# Nanobody substitutions against mouse Tldc2

The nanobody covers a patch of mouse TLD domain-containing protein 2 (Tldc2) formed by arginine-rich helical segments and neighbouring loops that carry acidic, basic and hydrophobic side chains. All structures and binding effects here come from a predictive model, not from experiments.

Target sequence: MEDTLSGEEGEEEEEEEPAPAPAPQDPVEPQLTEASQVLGASEIKQLSLHLPPRVTGHPWSLVFCTSRDGFSLRRLYRQMEGHSGPVLLLLRDQDGQMFGAFSSSAIRLSKGFYGTGETFLFSFSPQLKVFKWTGHNSFFVKGDLDSLMMGSGSGQFGLWLDGDLYHGGSYPCATFNNEVLARREQFCIKELEAWVLS

Starting nanobody: EVQLLESGGGEVQPGGSLRLSCAASGFTFSDTEISWYRQAPGKQREWVSTIFSGGSTQYAESVKGRFTISRDNAKNTLYLQMSSLRAEDTAVYYCATDEMTLSGNTVVHTDYWGQGTLVTVKP

Predicted structure:
Amino acid sequence: MEDTLSGEEGEEEEEEEPAPAPAPQDPVEPQLTEASQVLGASEIKQLSLHLPPRVTGHPWSLVFCTSRDGFSLRRLYRQMEGHSGPVLLLLRDQDGQMFGAFSSSAIRLSKGFYGTGETFLFSFSPQLKVFKWTGHNSFFVKGDLDSLMMGSGSGQFGLWLDGDLYHGGSYPCATFNNEVLARREQFCIKELEAWVLS
Amino acid sequence: EVQLLESGGGEVQPGGSLRLSCAASGFTFSDTEISWYRQAPGKQREWVSTIFSGGSTQYAESVKGRFTISRDNAKNTLYLQMSSLRAEDTAVYYCATDEMTLSGNTVVHTDYWGQGTLVTVKP
């Protein structure tokens, strides 16, 4: 039933003035409750184009960052309490690489993998690359006491973070068919931010 | 049952040094990550430093090179050695740790905080 509106009248064109700004896709930049220390405005705009429609128009609220809250996965889980998601994790490593993940739901301690196929990984090098669900498995997010994992398969994780939120790793995995997100498989985090998009 | 008791605060001149202690009881100290936080008047509480059970450490940028966190597992005591103190370091300093448990699909956190010790750096 997704019929085309007769927006293409076929004849003349219709961009009649003053047409309503046709650009919900163009002018809707995400509103952040505070400035990101990881991504600048250009990167935020690029990344926002890949977010699922259900988050469009919602502000991004910073609920955790390592420079303010400390380098601790336990503190990240603590600050996630009371939030259902979705969540955007933004990382900058000690080499200056920017990358991260979108999670369909809040980051939490879990017994196994959870989440939906809306989940994706991304990197800037410096071009944005988005690694969406392949459909090969459902290993989206798993939160352990001492590690956080996103994406799995063949014994490797797409994004792995240690309990200290300083050490991490990234390998290609079956869930997202991703590239290594940082310059190397192992990285050290300079800043990690968690944003809730609801 | 869990108790954290800070001590060692006081008044100091700029450039001076202080050593804070946090005596811990009621849990297995050697297995925990434990942190220092501080709160200046009229400001949000902010993270200062963390030491992990394996001994690795992390510091806020504002204190790197001036503060050293350490732990003595035999005495169940956390320390913060502060040097080159500045007026901006004036705050109540807290030690903190937590417990996490998974109850069904819900994380249950219990935060433990000391009462704080006041550090005043005179102008």

Numbering runs sequentially along each chain and follows no antibody scheme. Each mutant is made from, and compared with, the best design so far.

## His109Glu

Q: What does His109Glu do in the binder's CDR3?

A: Predicted binding is weaker, so histidine stays. It lies against target Tyr77, Arg78 and Glu81 and hydrogen bonds to Glu81. The mutant cannot be placed reliably, but repulsion between the two glutamates is a plausible cause.

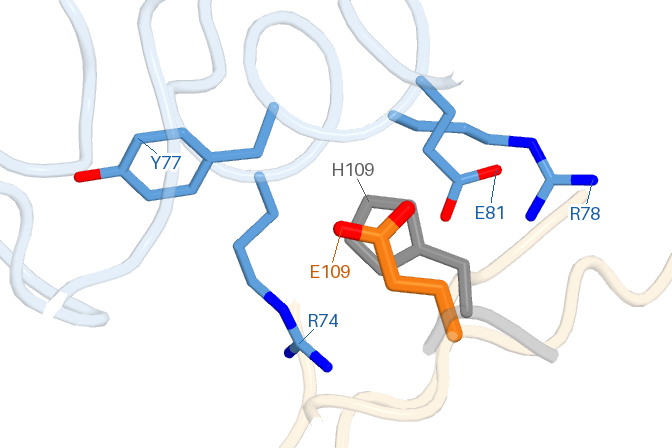
His109Glu with target Arg74, Tyr77, Arg78 and Glu81, showing the old side chain in gray, the new in orange and target residues in blue. In every panel, a dashed line is a polar contact in that particular model; the description keeps to bonds found in a majority of the models.

## Val107Leu

Q: How does Val107Leu, a longer CDR3 side chain, fare?

A: It ranks about the same and is not kept. Both side chains rest on target Leu109, so the extra carbon seems to add little, although some contacts shift elsewhere.

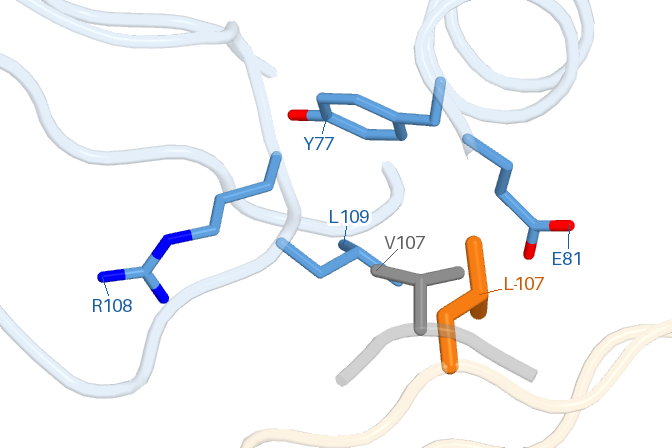
Val107Leu with target Tyr77, Glu81, Arg108 and Leu109.

## Asn105Ser

Q: What follows from Asn105Ser in CDR3?

A: Computed binding hardly moves, and asparagine remains. It has no steady partner, whereas the serine mutant forms a backbone hydrogen bond with target Arg108. Loss of the bond between binder His109 and target Glu81 may offset this and other gains.

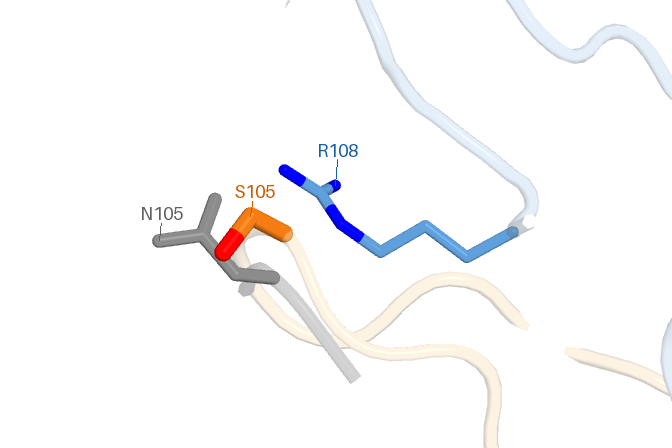
Asn105Ser with target Arg108.

## Asn105Asp

Q: What about Asn105Asp at the same position?

A: This mutant is predicted to bind far better and becomes the best design so far. Where asparagine has no lasting contact, aspartate only grazes target Lys111, too little to explain the gain. Attraction between their opposite charges, which needs no close contact, may contribute.

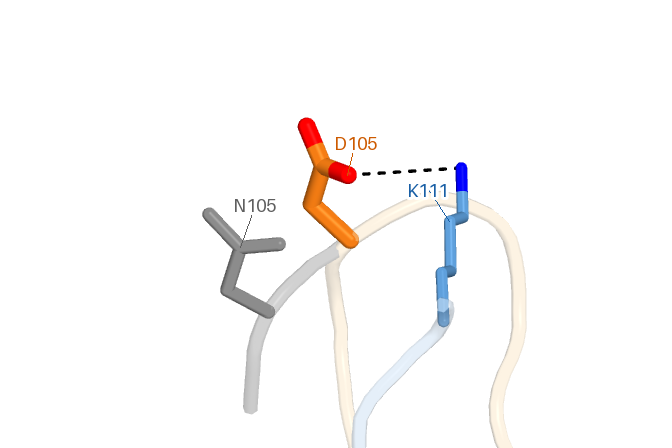
Asn105Asp with target Lys111, the old binder superimposed on the new pose.

## Phe52Trp

Q: How does Phe52Trp in CDR2 affect the design?

A: Computed binding goes down sharply, and the substitution is dropped. Phenylalanine sits against target Asp164, while the tryptophan mutant has no dependable modelled position. The double ring may be too large for this space.

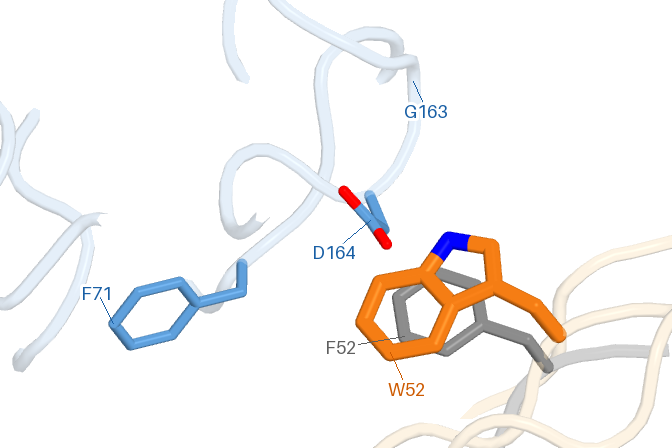
Phe52Trp with target Phe71, Gly163 and Asp164.

## Glu33Asn/Gln58Val

Q: What happens with Glu33Asn/Gln58Val, in CDR1 and CDR2?

A: The mutant is far less likely to bind, by the model, and is set aside. Beforehand, binder Glu33 hydrogen bonds to target Ser72, and binder Gln58 lies against target Phe71 and Tyr166. The new complex is too uncertain to read, and either substitution or both could be responsible.

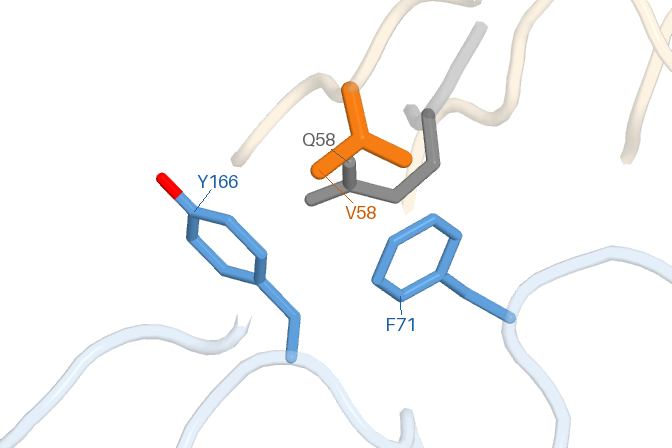
Gln58Val with target Phe71 and Tyr166.

## Phe52Ile/Asp98Gln

Q: Where does Phe52Ile/Asp98Gln, in CDR2 and CDR3, rank?

A: It ranks lower, and neither substitution is kept. Isoleucine preserves the contact with target Asp164. Binder Asp98 only brushes target Arg74 and Arg75, whereas glutamine lies against Arg74 and hydrogen bonds to its backbone. Binder Leu102, meanwhile, leaves target Leu109. Losing a ring or a negative charge may outweigh the new contacts.

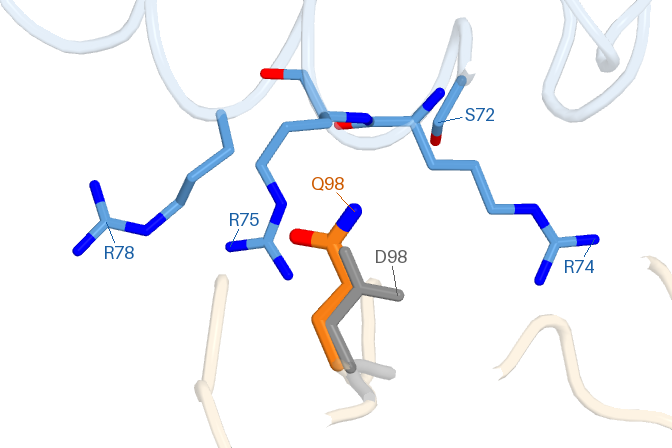
Asp98Gln with target Ser72, Arg74, Arg75 and Arg78.

## Phe52Tyr/His109Asn

Q: What is the effect of Phe52Tyr/His109Asn?

A: Predicted binding is stronger, and both substitutions are carried forward. Tyrosine still meets target Asp164 and adds hydrogen bonds to the backbones of target Phe71 and Asp164, presumably through its hydroxyl. Asparagine, like histidine, touches target Arg78 and bonds to Glu81, and it adds a backbone hydrogen bond with Arg78 and packing against Glu81. The credit cannot be divided between the two.

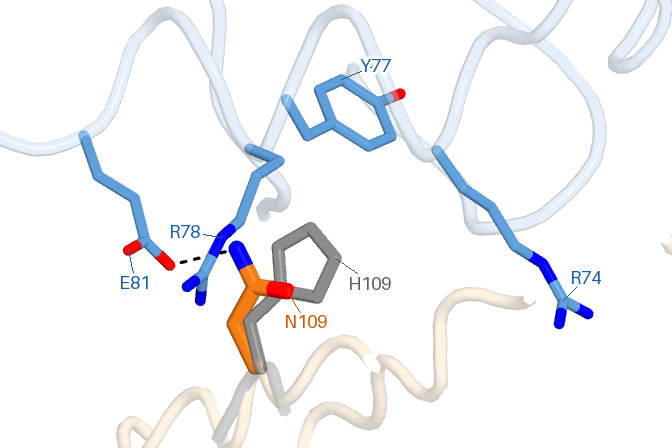
His109Asn with target Arg74, Tyr77, Arg78 and Glu81.

## Tyr52Phe/Asp105Tyr

Q: How does Tyr52Phe/Asp105Tyr compare?

A: It is predicted to bind far worse, so binder Tyr52 and Asp105 stay. Phenylalanine loses both hydrogen bonds to the target backbone. The new Tyr105 lies against target Lys111 and hydrogen bonds to it, a fuller contact than aspartate makes, but carries no charge. The missing hydroxyl at 52, the missing charge at 105, or both may account for the fall.

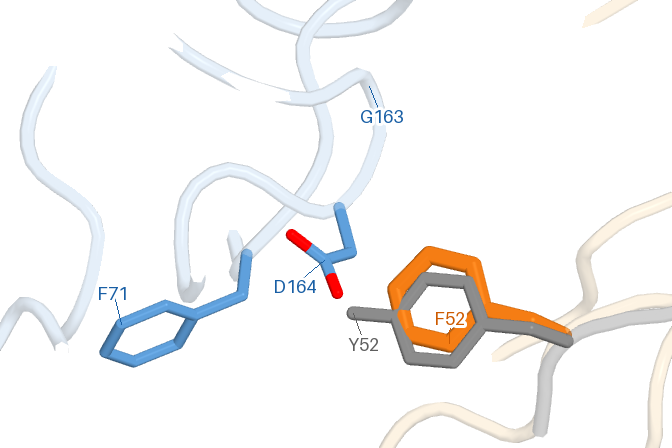
Tyr52Phe with target Phe71, Gly163 and Asp164.

## Thr32His

Q: What does Thr32His do in CDR1?

A: Predicted binding is essentially unchanged, and threonine is retained. Neither residue holds a steady contact with the target. Elsewhere, some contacts form while others break, including a salt bridge from binder Asp98 to target Arg75.

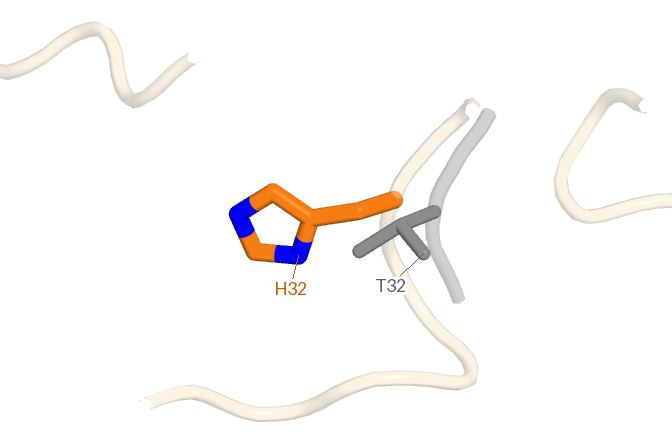
Thr32His, with no target residue near enough to draw.

## Tyr52Phe/Asp98Glu

Q: How does the design respond to Tyr52Phe/Asp98Glu?

A: It ranks far lower, and the pair is discarded. Glutamate keeps the salt bridge to target Arg75, bonds to its backbone and lies against both Arg74 and Arg75. Phenylalanine again gives up two hydrogen bonds, and binder Met100 and Val107 lose touch with target Leu109. A second large drop involving Tyr52Phe suggests that the hydroxyl matters, though neither mutant isolates it.

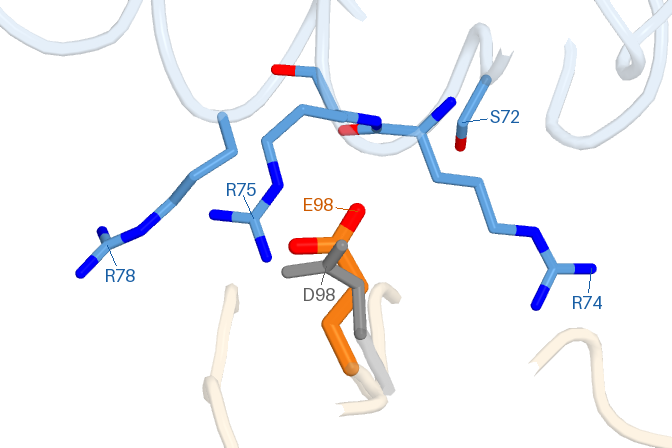
Asp98Glu with target Ser72, Arg74, Arg75 and Arg78.

## Thr32Tyr

Q: What comes of Thr32Tyr in CDR1?

A: The mutant is more likely to bind, by the model, and becomes the best design so far. Tyrosine just reaches target Arg74, where threonine has no steady contact. Binder Gln44 also settles against target Arg68, and binder Asp98 against target Arg75. These small changes do not clearly explain the gain.

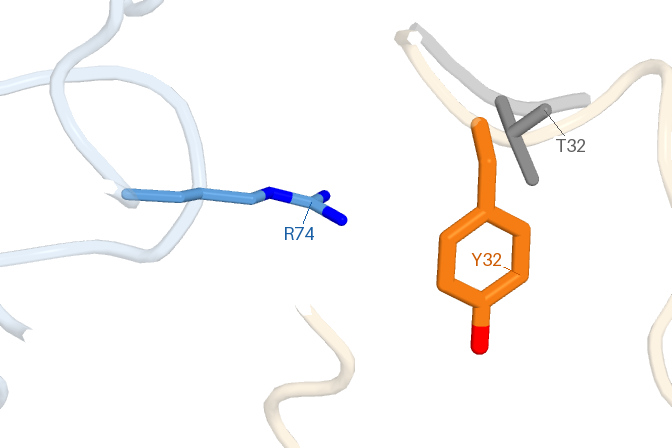
Thr32Tyr with target Arg74.

## Met100Trp

Q: How does Met100Trp in CDR3 fare?

A: Predicted binding is much weaker, so methionine stays. It lies against target Arg74, Tyr77 and Leu109, and tryptophan adds target Leu145. However, binder Tyr52 loses its hydrogen bond to the backbone of target Asp164, and binder Gln44 and Asp98 lose packing contacts. The bulky ring may push the rest of the interface out of position.

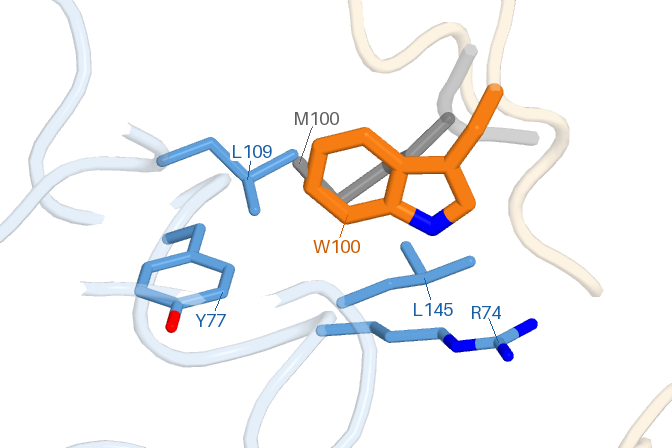
Met100Trp with target Arg74, Tyr77, Leu109 and Leu145.

## Met100Leu

Q: What does Met100Leu do at that site?

A: Computed binding goes up slightly, and leucine is kept. It retains methionine's partners and reaches target Leu145, while binder Asn109 gains a hydrogen bond to the backbone of target Tyr77. Since tryptophan touches the same residues, the benefit probably reflects leucine's compact fit more than the added contact alone.

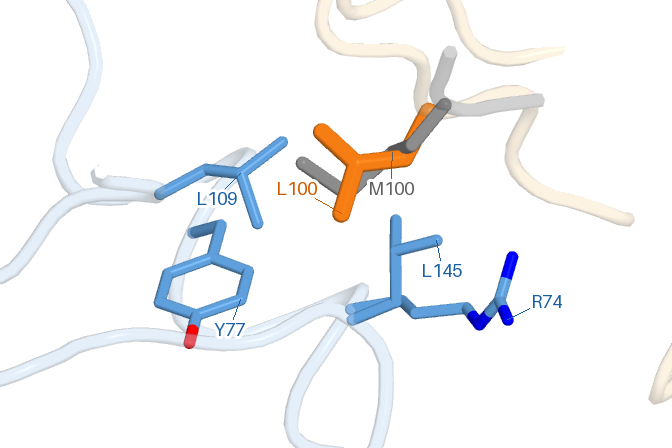
Met100Leu with target Arg74, Tyr77, Leu109 and Leu145.

## Thr32Tyr/Phe52Tyr/Met100Leu/Asn105Asp/His109Asn

The best design overall combines these five substitutions. It is predicted to bind far better than the start, and its interface is modelled with confidence.

Final nanobody: EVQLLESGGGEVQPGGSLRLSCAASGFTFSDYEISWYRQAPGKQREWVSTIYSGGSTQYAESVKGRFTISRDNAKNTLYLQMSSLRAEDTAVYYCATDELTLSGDTVVNTDYWGQGTLVTVKP

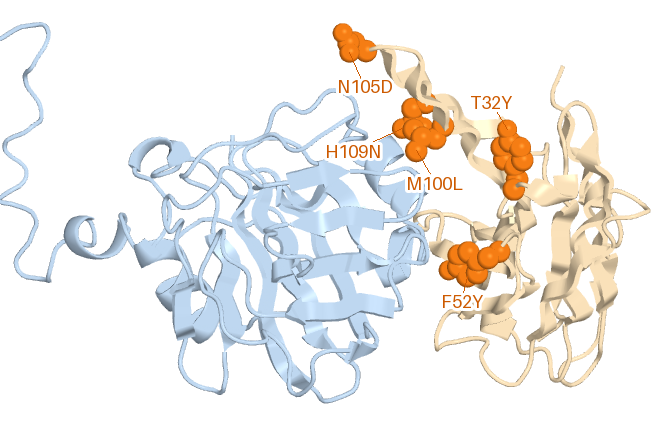
The whole final complex, with the target in pale blue, the binder in pale orange and side chains that differ from the start as orange spheres.

The predictions favor acidic binder residues facing the target's basic ones. In the final complex, binder Asp98 forms a salt bridge with target Arg75, binder Asp111 with target Arg75 and Arg78, and binder Asp105 with target Lys111. They also favor medium-sized aliphatic side chains at binder positions 100, 102 and 107, gathered around target Leu109.

Hydrogen bonding side chains, tyrosine at binder position 52 and asparagine at 109, are favored as a pair, and tyrosine is preferred at 32 for less clear reasons. Binder Glu33 and Gln58 remain on target Ser72 and Tyr166, respectively. The framework's Tyr37 and Trp47, never varied here, hold the target stretch from Arg68 to Phe71.

The predictions argue against tryptophan at binder position 52 or 100, glutamate at 109 beside target Glu81, and the combination Glu33Asn/Gln58Val. They also suggest keeping the hydroxyl of binder Tyr52 and the charge of binder Asp105, even when a mutant offers extra contacts in exchange.